The surface that this nanobody covered on its target, a NIPSNAP family protein from Bryobacterales, was built from helices, neighbouring strands and a short stretch of loop. It mixed charged side chains with aromatic and aliphatic ones.

Target sequence: MLKKLLLASLLMTTMTFAADTRIYELRTYRTLDGRLDALMTRFRDHTLRLFEKHGMENLGYWVPEDQPNTLIYLLGHKSKEAGMKSWADFQKDTDWVKARTASEVSGKIVEKVDRVWLSPTDFSKMK

Starting nanobody: QVQLVETGGGLVQPGGSLRLSCAASGFISDEDILGWARQVPGKGLEWVSYIFPDGVTVYQDSVKGRFTISRDNAKSTVYLQMNSLKPEDTAVYYCATYKDLYGAELEPLSWGQGTQVTVSS

Backbone model:
């Protein structure tokens, strides 16, 4: 019984340390003037849940202090390849297409998207 | 930039069928997303269907099961087969090409001039 508990504990420990080399994706959305609130409403009401549905981990969402019409956020992925597949599946999800089109009844929201794929360094707390 | 021309519109009775074609005057990338939208009288422009590079199709709920989008990359052409047409399908139908904006948005590249579909008894 003790050996089985130690083996289970070691497996859980090794899985958390050995399996969790994530790739991160930093995304910057620039909205049209006056459209940031619509973007944030869409994220709050639909997008975060749909990211998780497709295997994209929500890690943080920020607005710059001195840069209007901008949302910056960080996603976690198992790998770059997995992240690219998650995006392909996400964009074809009818729930997403409905949410996006509904949010744009009053006009276009997003003017520009920048994306950076990131590997963690050995000195980052986030790995 | 390609020019897109829709054909196949017309007047049809409820329950009828039409096949829309959209021919490009230039190259359409195999990586482009293709789609149909419609301008319904008294309403704004609404999406109808998309077809993705891998052949996956997505439809607005009101047309699902009745409409079929397809593409022929060799002919730079997209089609919309419309069956079981209803008066509420009356609209100007536009084809379009889109580029994926990193999964977040579809960026329109080109639009056609439109073809009228009228469903009336």
């Amino acid at each position: 019984m003790l050996k089985k508990l130690l083996l289970a504990s070691l497996l859980m420990t090794t899985m958390t340390f050995a399996a969790d080399t994530r790739i991160y994706e930093l995304r910057t959305y620039r909205t049209l003037d006056g459209r940031l609130d619509a973007l944030m409403t869409r994220f709050r009401d639909h997008t975060l849940r749909l990211f998780e549905k497709h295997g994209m981990e929500n890690l943080g969402y920020w607005v710059p202090e001195d840069q209007p019409n901008t949302l910056i956020y960080l996603l976690g992925h198992k790998s770059k390849e997995a992240g690219m597949k998650s995006w392909a599946d996400f964009q074809k999800d009818t729930d997403w297409v409905k949410a996006r089109t509904a949010s744009e009844v009053s006009g276009k929201i997003v003017e520009k998207v920048d994306r950076v794929w990131l590997s963690p360094t050995d000195f980052s707390k986030m790995k | 930039q390609v020019q897109l021309v829709e054909t196949g519109g017309g007047l049809v009775q409820p329950g009828g069928s039409l096949r829309l074609s959209c021919a490009a005057s230039g190259f359409i990338s195999d990586e482009d997303i293709l789609g149909w939208a419609r301008q319904v009288p008294g309403k704004g422009l609404e999406w109808v269907s998309y077809i993705f590079p891998d052949g996956v199709t997505v439809y607005q709920d009101s047309v699902k099961g009745r409409f079929t989008i397809s593409r022929d990359n060799a002919k730079s052409t997209v089609y919309l087969q419309m069956n079981s047409l209803k008066p509420e399908d009356t609209a100007v139908y536009y084809c379009a090409t889109y580029k994926d904006l990193y999964g977040a948005e579809l960026e329109p590249l080109s639009w056609g001039q439109g073809t009228q579909v009228t469903v009336s008894s």

Every structure here, like every gain, loss or lack of change in binding, was estimated by computation rather than measured. Numbering runs sequentially along each chain, without an antibody scheme, and residues belong to the binder unless marked as the target's. Each round began from the running best.

## Round 1: Asp54→Asn

The predicted effect of Asp54→Asn on affinity was strongly detrimental. In CDR2, Asp54 had formed a salt bridge with target Lys92. Asparagine is similar in size but uncharged, so the lost charge was a likely cause, although the variant could not be placed reliably on the target.

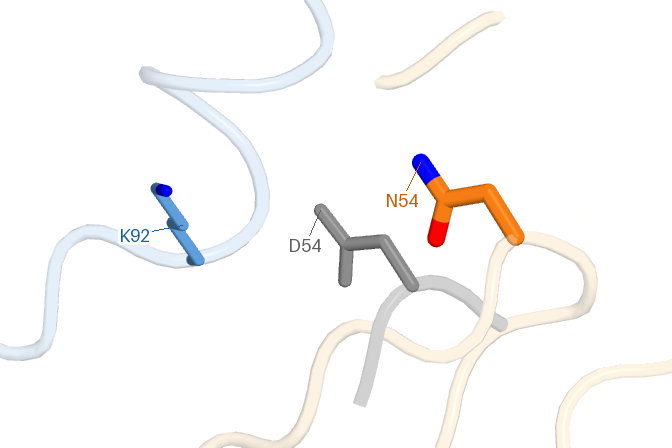
Asp54→Asn beside target Lys92, with the old side chain gray, the new one orange and target residues blue. Dashes in these pictures mark polar contacts in a single prediction; the description keeps to bonds found in a majority of the models.

## Round 2: Phe52→Ile and Asp54→Gly

Under Phe52→Ile and Asp54→Gly, modelled affinity moved sharply downward. These CDR2 swaps removed both a ring lying against target Gln91 and Lys92 and the acid paired with that lysine. No dependable complex emerged, and the round could not apportion the loss.

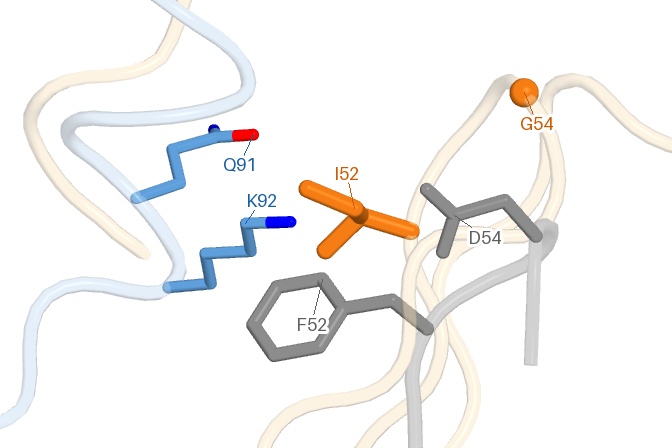
Phe52→Ile and Asp54→Gly with target Gln91 and Lys92.

## Round 3: Gly103→Met

Following Gly103→Met, the nanobody was expected to bind far less tightly. This CDR3 glycine had grazed target Trp87, Phe90, Gln91 and Trp96. Methionine may have lacked room or disturbed the loop's shape, but its placement was too uncertain to tell.

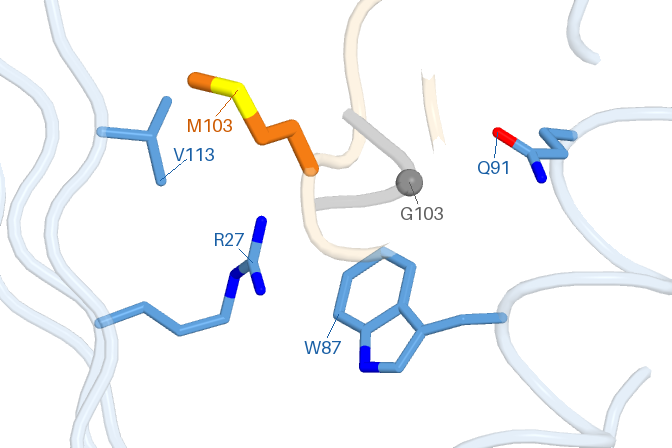
Gly103→Met with target Arg27, Trp87, Gln91 and Val113.

## Round 4: Ala104→Tyr

Against Ala104→Tyr, the running best held a large advantage in predicted binding. The methyl group of Ala104, in CDR3, had rested on target Tyr29. The variant gave no trustworthy binding geometry, perhaps because a ring was too bulky for that space.

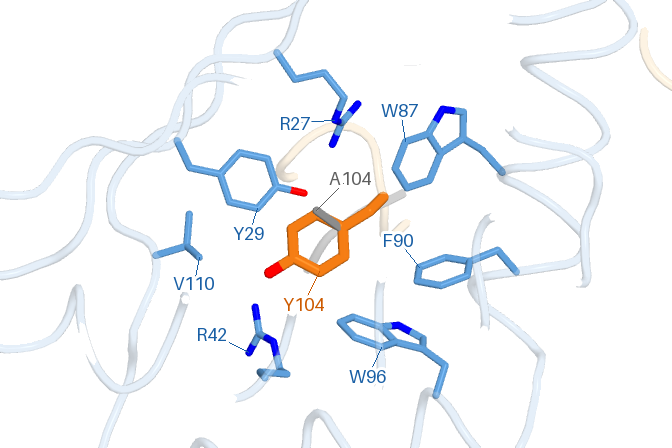
Ala104→Tyr with target residues including Tyr29, Trp87, Phe90 and Trp96.

## Round 5: Phe52→Met

With Phe52→Met, recognition of the target was predicted to deteriorate greatly. Methionine is hydrophobic but flexible, and probably replaced the flat ring poorly against target Gln91 and Lys92. Its own contacts could not be established, and the starting design remained the running best.

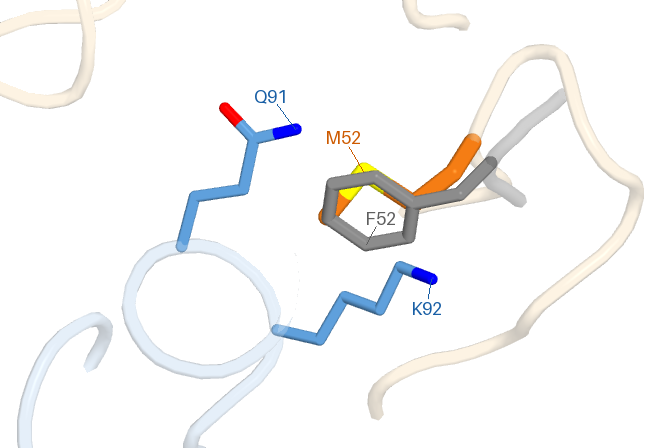
Phe52→Met with target Gln91 and Lys92.

## Round 6: Ala104→Gly and Glu105→Asp

Together, Ala104→Gly and Glu105→Asp pushed computed binding upward. Position 104 traded its packing on target Tyr29 for a backbone hydrogen bond to target Trp96. The shorter acid at 105 still paired with target Arg42, lay against target Val110 and sat near the like charge of target Glu104. Glycine may have let the backbone settle closer, but neither swap was tested alone. Both were carried forward.

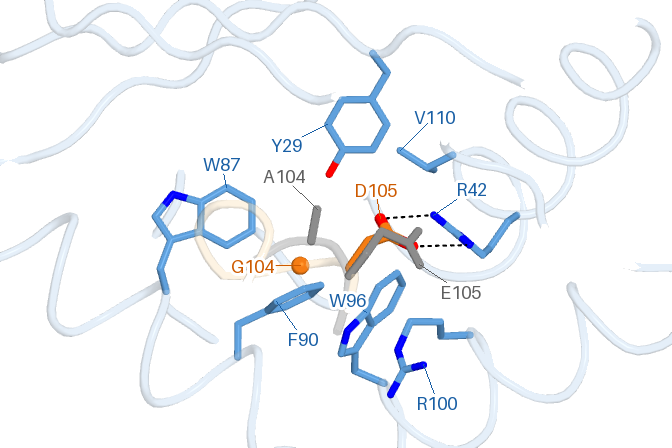
Ala104→Gly and Glu105→Asp with target residues including Tyr29, Arg42, Trp96 and Val110.

## Round 7: Glu107→Ile

The effect of Glu107→Ile on modelled affinity was detrimental. This CDR3 glutamate had only brushed target Lys108, and isoleucine made similarly faint contact with target Lys108 and Glu111. The contacts explained little, though a longer-range attraction to the lysine may have been lost.

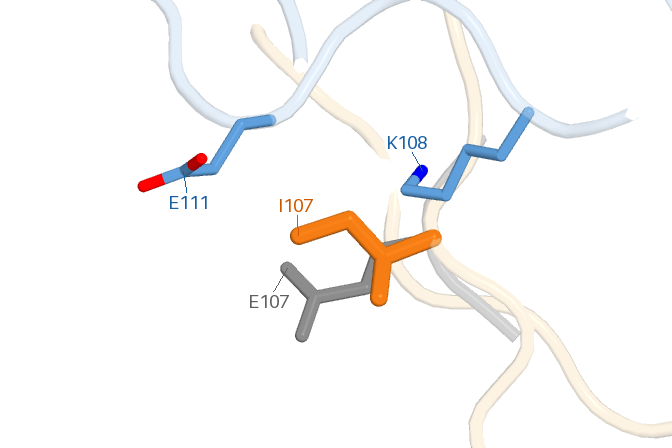
Glu107→Ile with target Lys108 and Glu111.

## Round 8: Asp100→Thr

Under Asp100→Thr, predicted affinity rose. Threonine preserved this CDR3 position's hydrogen bond to target Gln91, while Leu101 gained a backbone hydrogen bond to target Arg27 and Asp105 came to rest on target Arg100. A neutral, branched side chain may have shaped the loop better while costing less to take out of water. Thr100 joined the running best.

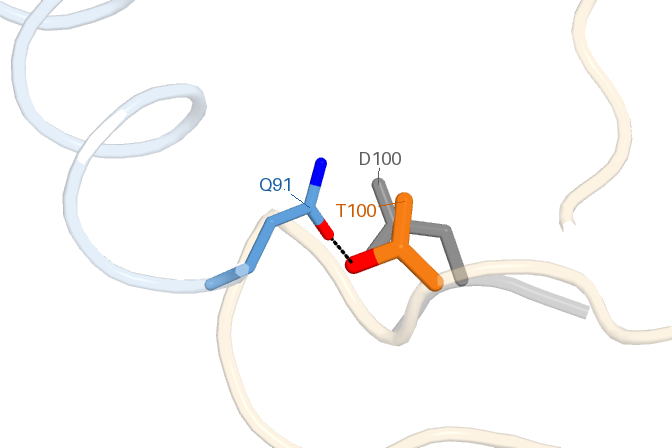
Asp100→Thr with target Gln91.

## Round 9: Thr100→Glu

Following Thr100→Glu, the nanobody was expected to bind less tightly. Glutamate still hydrogen-bonded to target Gln91 and also packed against it, and Asp105 gained a hydrogen bond to target Tyr29. However, the Leu101 backbone bond to target Arg27 disappeared. Neither acid at 100 supported that bond, suggesting that the seating of the loop mattered more than added contact.

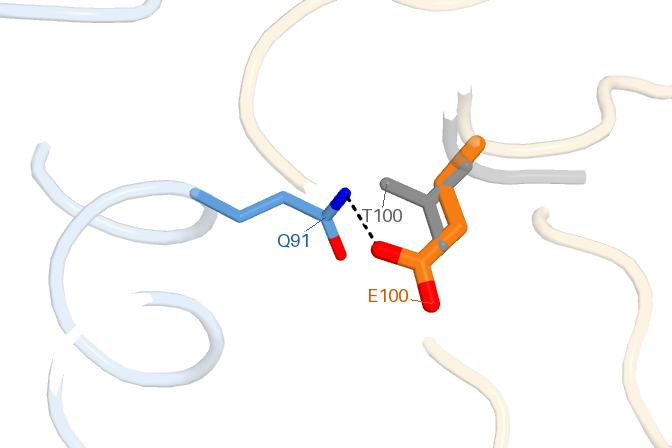
Thr100→Glu with target Gln91.

## Round 10: Tyr102→Thr

Between Tyr102→Thr and the running best, computed binding favored the running best. The CDR3 tyrosine had lain across target Val113 and Arg115. Threonine kept the backbone hydrogen bond to target Arg27 and added one from its side chain, but the ring's packing was lost, as was the Leu101 bond to that arginine. The new polar contact apparently could not compensate.

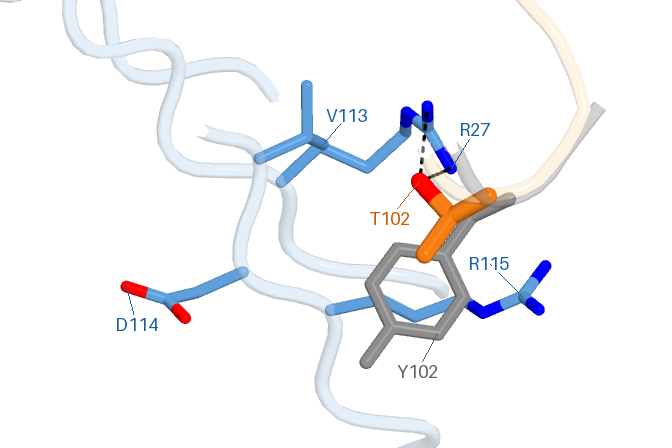
Tyr102→Thr with target Arg27, Val113, Asp114 and Arg115.

## Round 11: Val58→Ile

With Val58→Ile, recognition of the target was predicted to improve. In the running best, this CDR2 valine had only skimmed target Lys92, Thr94 and Val97. Isoleucine, one carbon larger, packed against the lysine and threonine, plausibly filling a small gap, although Tyr50 lost its packing on target Val97. The swap was kept.

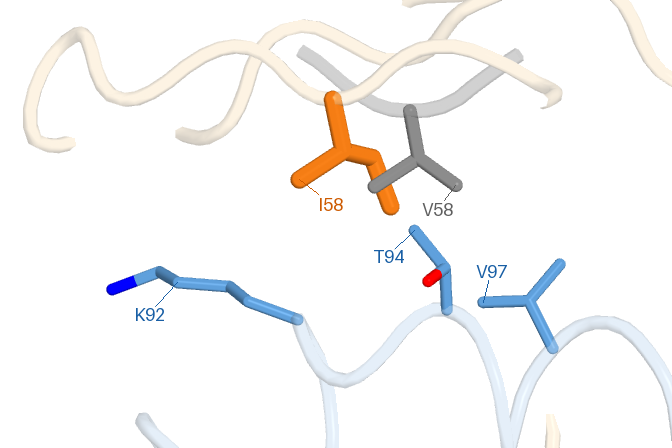
Val58→Ile with target Lys92, Thr94 and Val97.

## Round 12: Tyr50→Asp and Ile58→Arg

Tyr50→Asp and Ile58→Arg, both in CDR2, pushed modelled binding downward. The hydrogen bond from Tyr50 to target Arg100 became a salt bridge, and Arg58 bonded to the backbone of target Lys92 while staying against target Thr94. Yet the nanobody shifted, gaining packing through Ile33 and Leu45 but losing CDR3 contacts with target Gln91, Val113 and Arg27. Attractive local pairings seemed to come at that loop's expense.

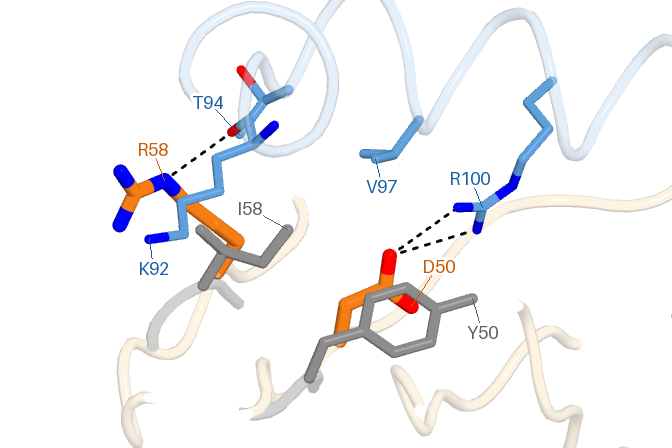
Tyr50→Asp and Ile58→Arg with target Lys92, Thr94, Val97 and Arg100.

## Round 13: Gly104→Thr

Gly104→Thr had a detrimental effect on predicted affinity. Threonine retained the backbone bond to target Trp96, hydrogen-bonded to target Tyr29 and nestled among target Tyr29, Phe51, Trp87 and Phe90. Leu101, however, lost its backbone bond to target Arg27. Filling this aromatic pocket may have displaced the neighbouring backbone, consistent with the poor showing of tyrosine here.

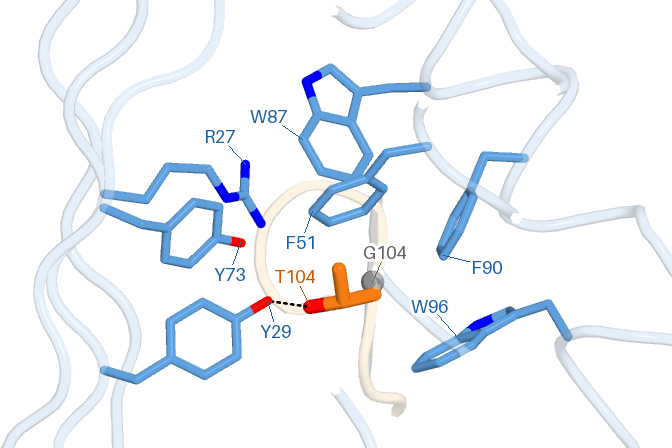
Gly104→Thr with target residues including Tyr29, Phe51, Trp87, Phe90 and Trp96.

## Round 14: Ile33→Met and Val56→Glu

Under Ile33→Met and Val56→Glu, computed affinity fell steeply. In CDR1, position 33 exchanged a marginal contact with target Gln91 for one with target Arg100. In CDR2, Glu56 kept valine's packing on target Lys92 and added a salt bridge. The nanobody moved, gaining framework contacts but losing those from Tyr50, Ile58 and Leu101 to target Arg100, Lys92 and Arg27, respectively. Either swap could have been responsible.

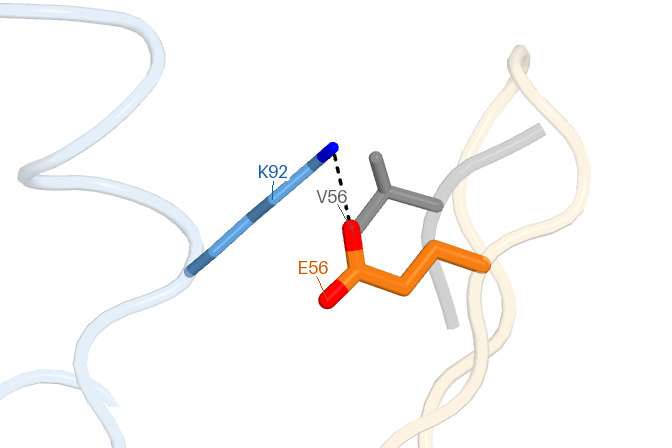
Val56→Glu with target Lys92.

## Round 15: Asp54→Glu and Gly103→Thr

Following Asp54→Glu and Gly103→Thr, much weaker binding was expected. The longer acid still paired with target Lys92, while position 103 left target Trp87, Phe90 and Gln91 for the edge of target Arg115. The repositioned nanobody lost hydrogen bonds from Tyr50 and Thr100 and packing from Ile58. Round 3 cast suspicion on replacing the glycine, but the two effects were not separated.

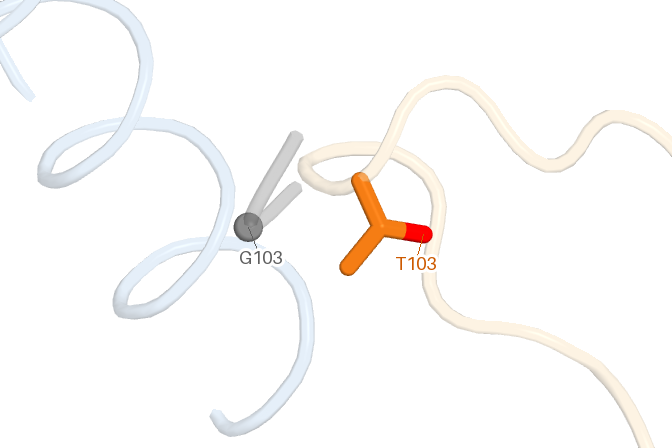
Gly103→Thr, with the old binder laid onto the new pose.

## Round 16: Phe52→Thr

Compared with Phe52→Thr, the running best was far ahead in predicted binding. Where the ring had covered target Gln91 and Lys92, threonine scarcely reached the lysine. Trp47 gained a hydrogen bond to target Thr101, and Tyr50 and Ile58 met target Val97, without making up the loss. As with methionine, the missing aromatic face was the likely cause.

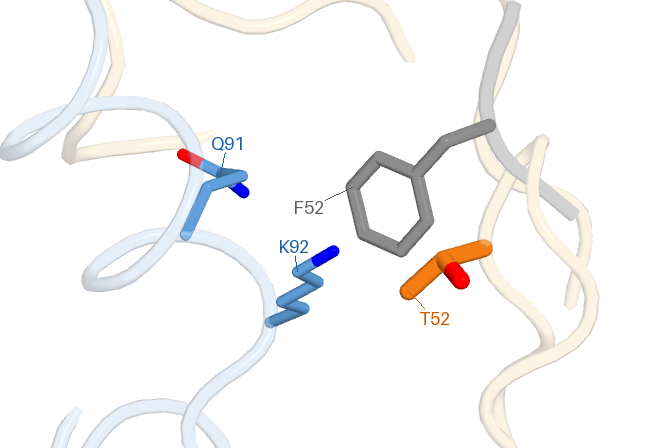
Phe52→Thr with target Gln91 and Lys92.

## Round 17: Leu106→Pro

With Leu106→Pro, recognition was predicted to deteriorate. The CDR3 leucine had leaned on target Arg100, whereas proline made only glancing contact with target Arg27, Trp87, Trp96 and Arg100. The nanobody shifted, gaining framework packing while Tyr50, Ile58 and Thr100 lost contacts. Proline's shorter reach and constrained backbone may both have contributed.

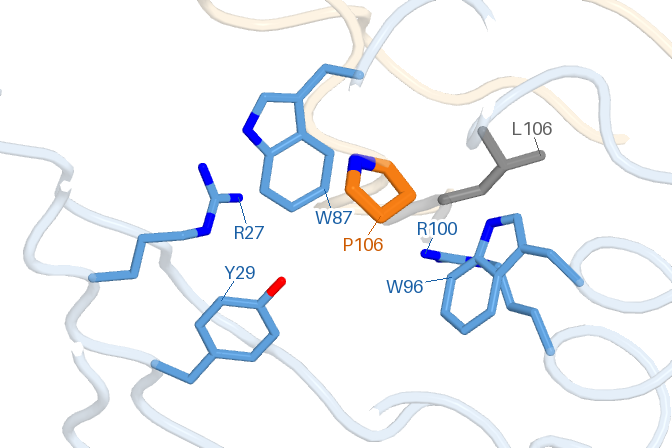
Leu106→Pro near target Arg27, Tyr29, Trp87, Trp96 and Arg100, with the old binder laid onto the new pose.

## Round 18: Gly103→Glu

Gly103→Glu pushed modelled binding far downward. Like threonine, glutamate ended up just touching target Arg115, away from target Trp87, Phe90 and Gln91. In the altered pose, Leu101 and Tyr102 lost packing on target Val113 and Asp114, though Asp105 escaped the like charge of target Glu104. The loop's fit probably depended on having no side chain here.

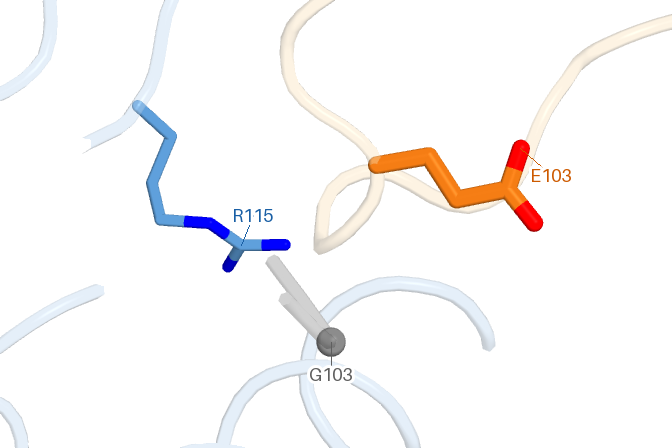
Gly103→Glu near target Arg115, with the old binder laid onto the new pose.

## What the predictions favored

The best design overall carried Val58→Ile, Asp100→Thr, Ala104→Gly and Glu105→Asp. It was predicted to bind far better than the start, with a confidently modelled interface.

Final nanobody: QVQLVETGGGLVQPGGSLRLSCAASGFISDEDILGWARQVPGKGLEWVSYIFPDGVTIYQDSVKGRFTISRDNAKSTVYLQMNSLKPEDTAVYYCATYKTLYGGDLEPLSWGQGTQVTVSS

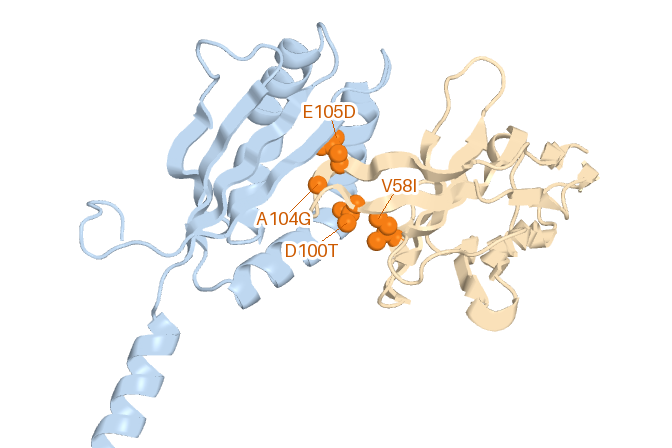
The final complex, with the target pale blue, the binder pale orange and side chains that differ from the start as orange spheres.

Around target Gln91, Lys92 and Thr94, the predictions favored an aromatic ring at binder position 52, aspartate at 54 and isoleucine at 58. The design also retained Val56 against target Lys92, Tyr50 hydrogen-bonded to target Arg100, and the untested framework Trp47 on target Val97 and Thr101.

In CDR3, they favored neutral threonine at 100, a ring at 102 over the target's strand, glycines at 103 and 104, and leucine at 106. Acids at 105 and 107 paired with target Arg42 and Lys108 in the final model, while the backbone of Leu101 and Tyr102 held target Arg27.

The predictions argued against removing those rings or the charges at 54 and 107, enlarging the glycines, or placing proline at 106. They also disfavored new salt bridges or packing that came with the loss of the backbone hydrogen bonds to target Arg27.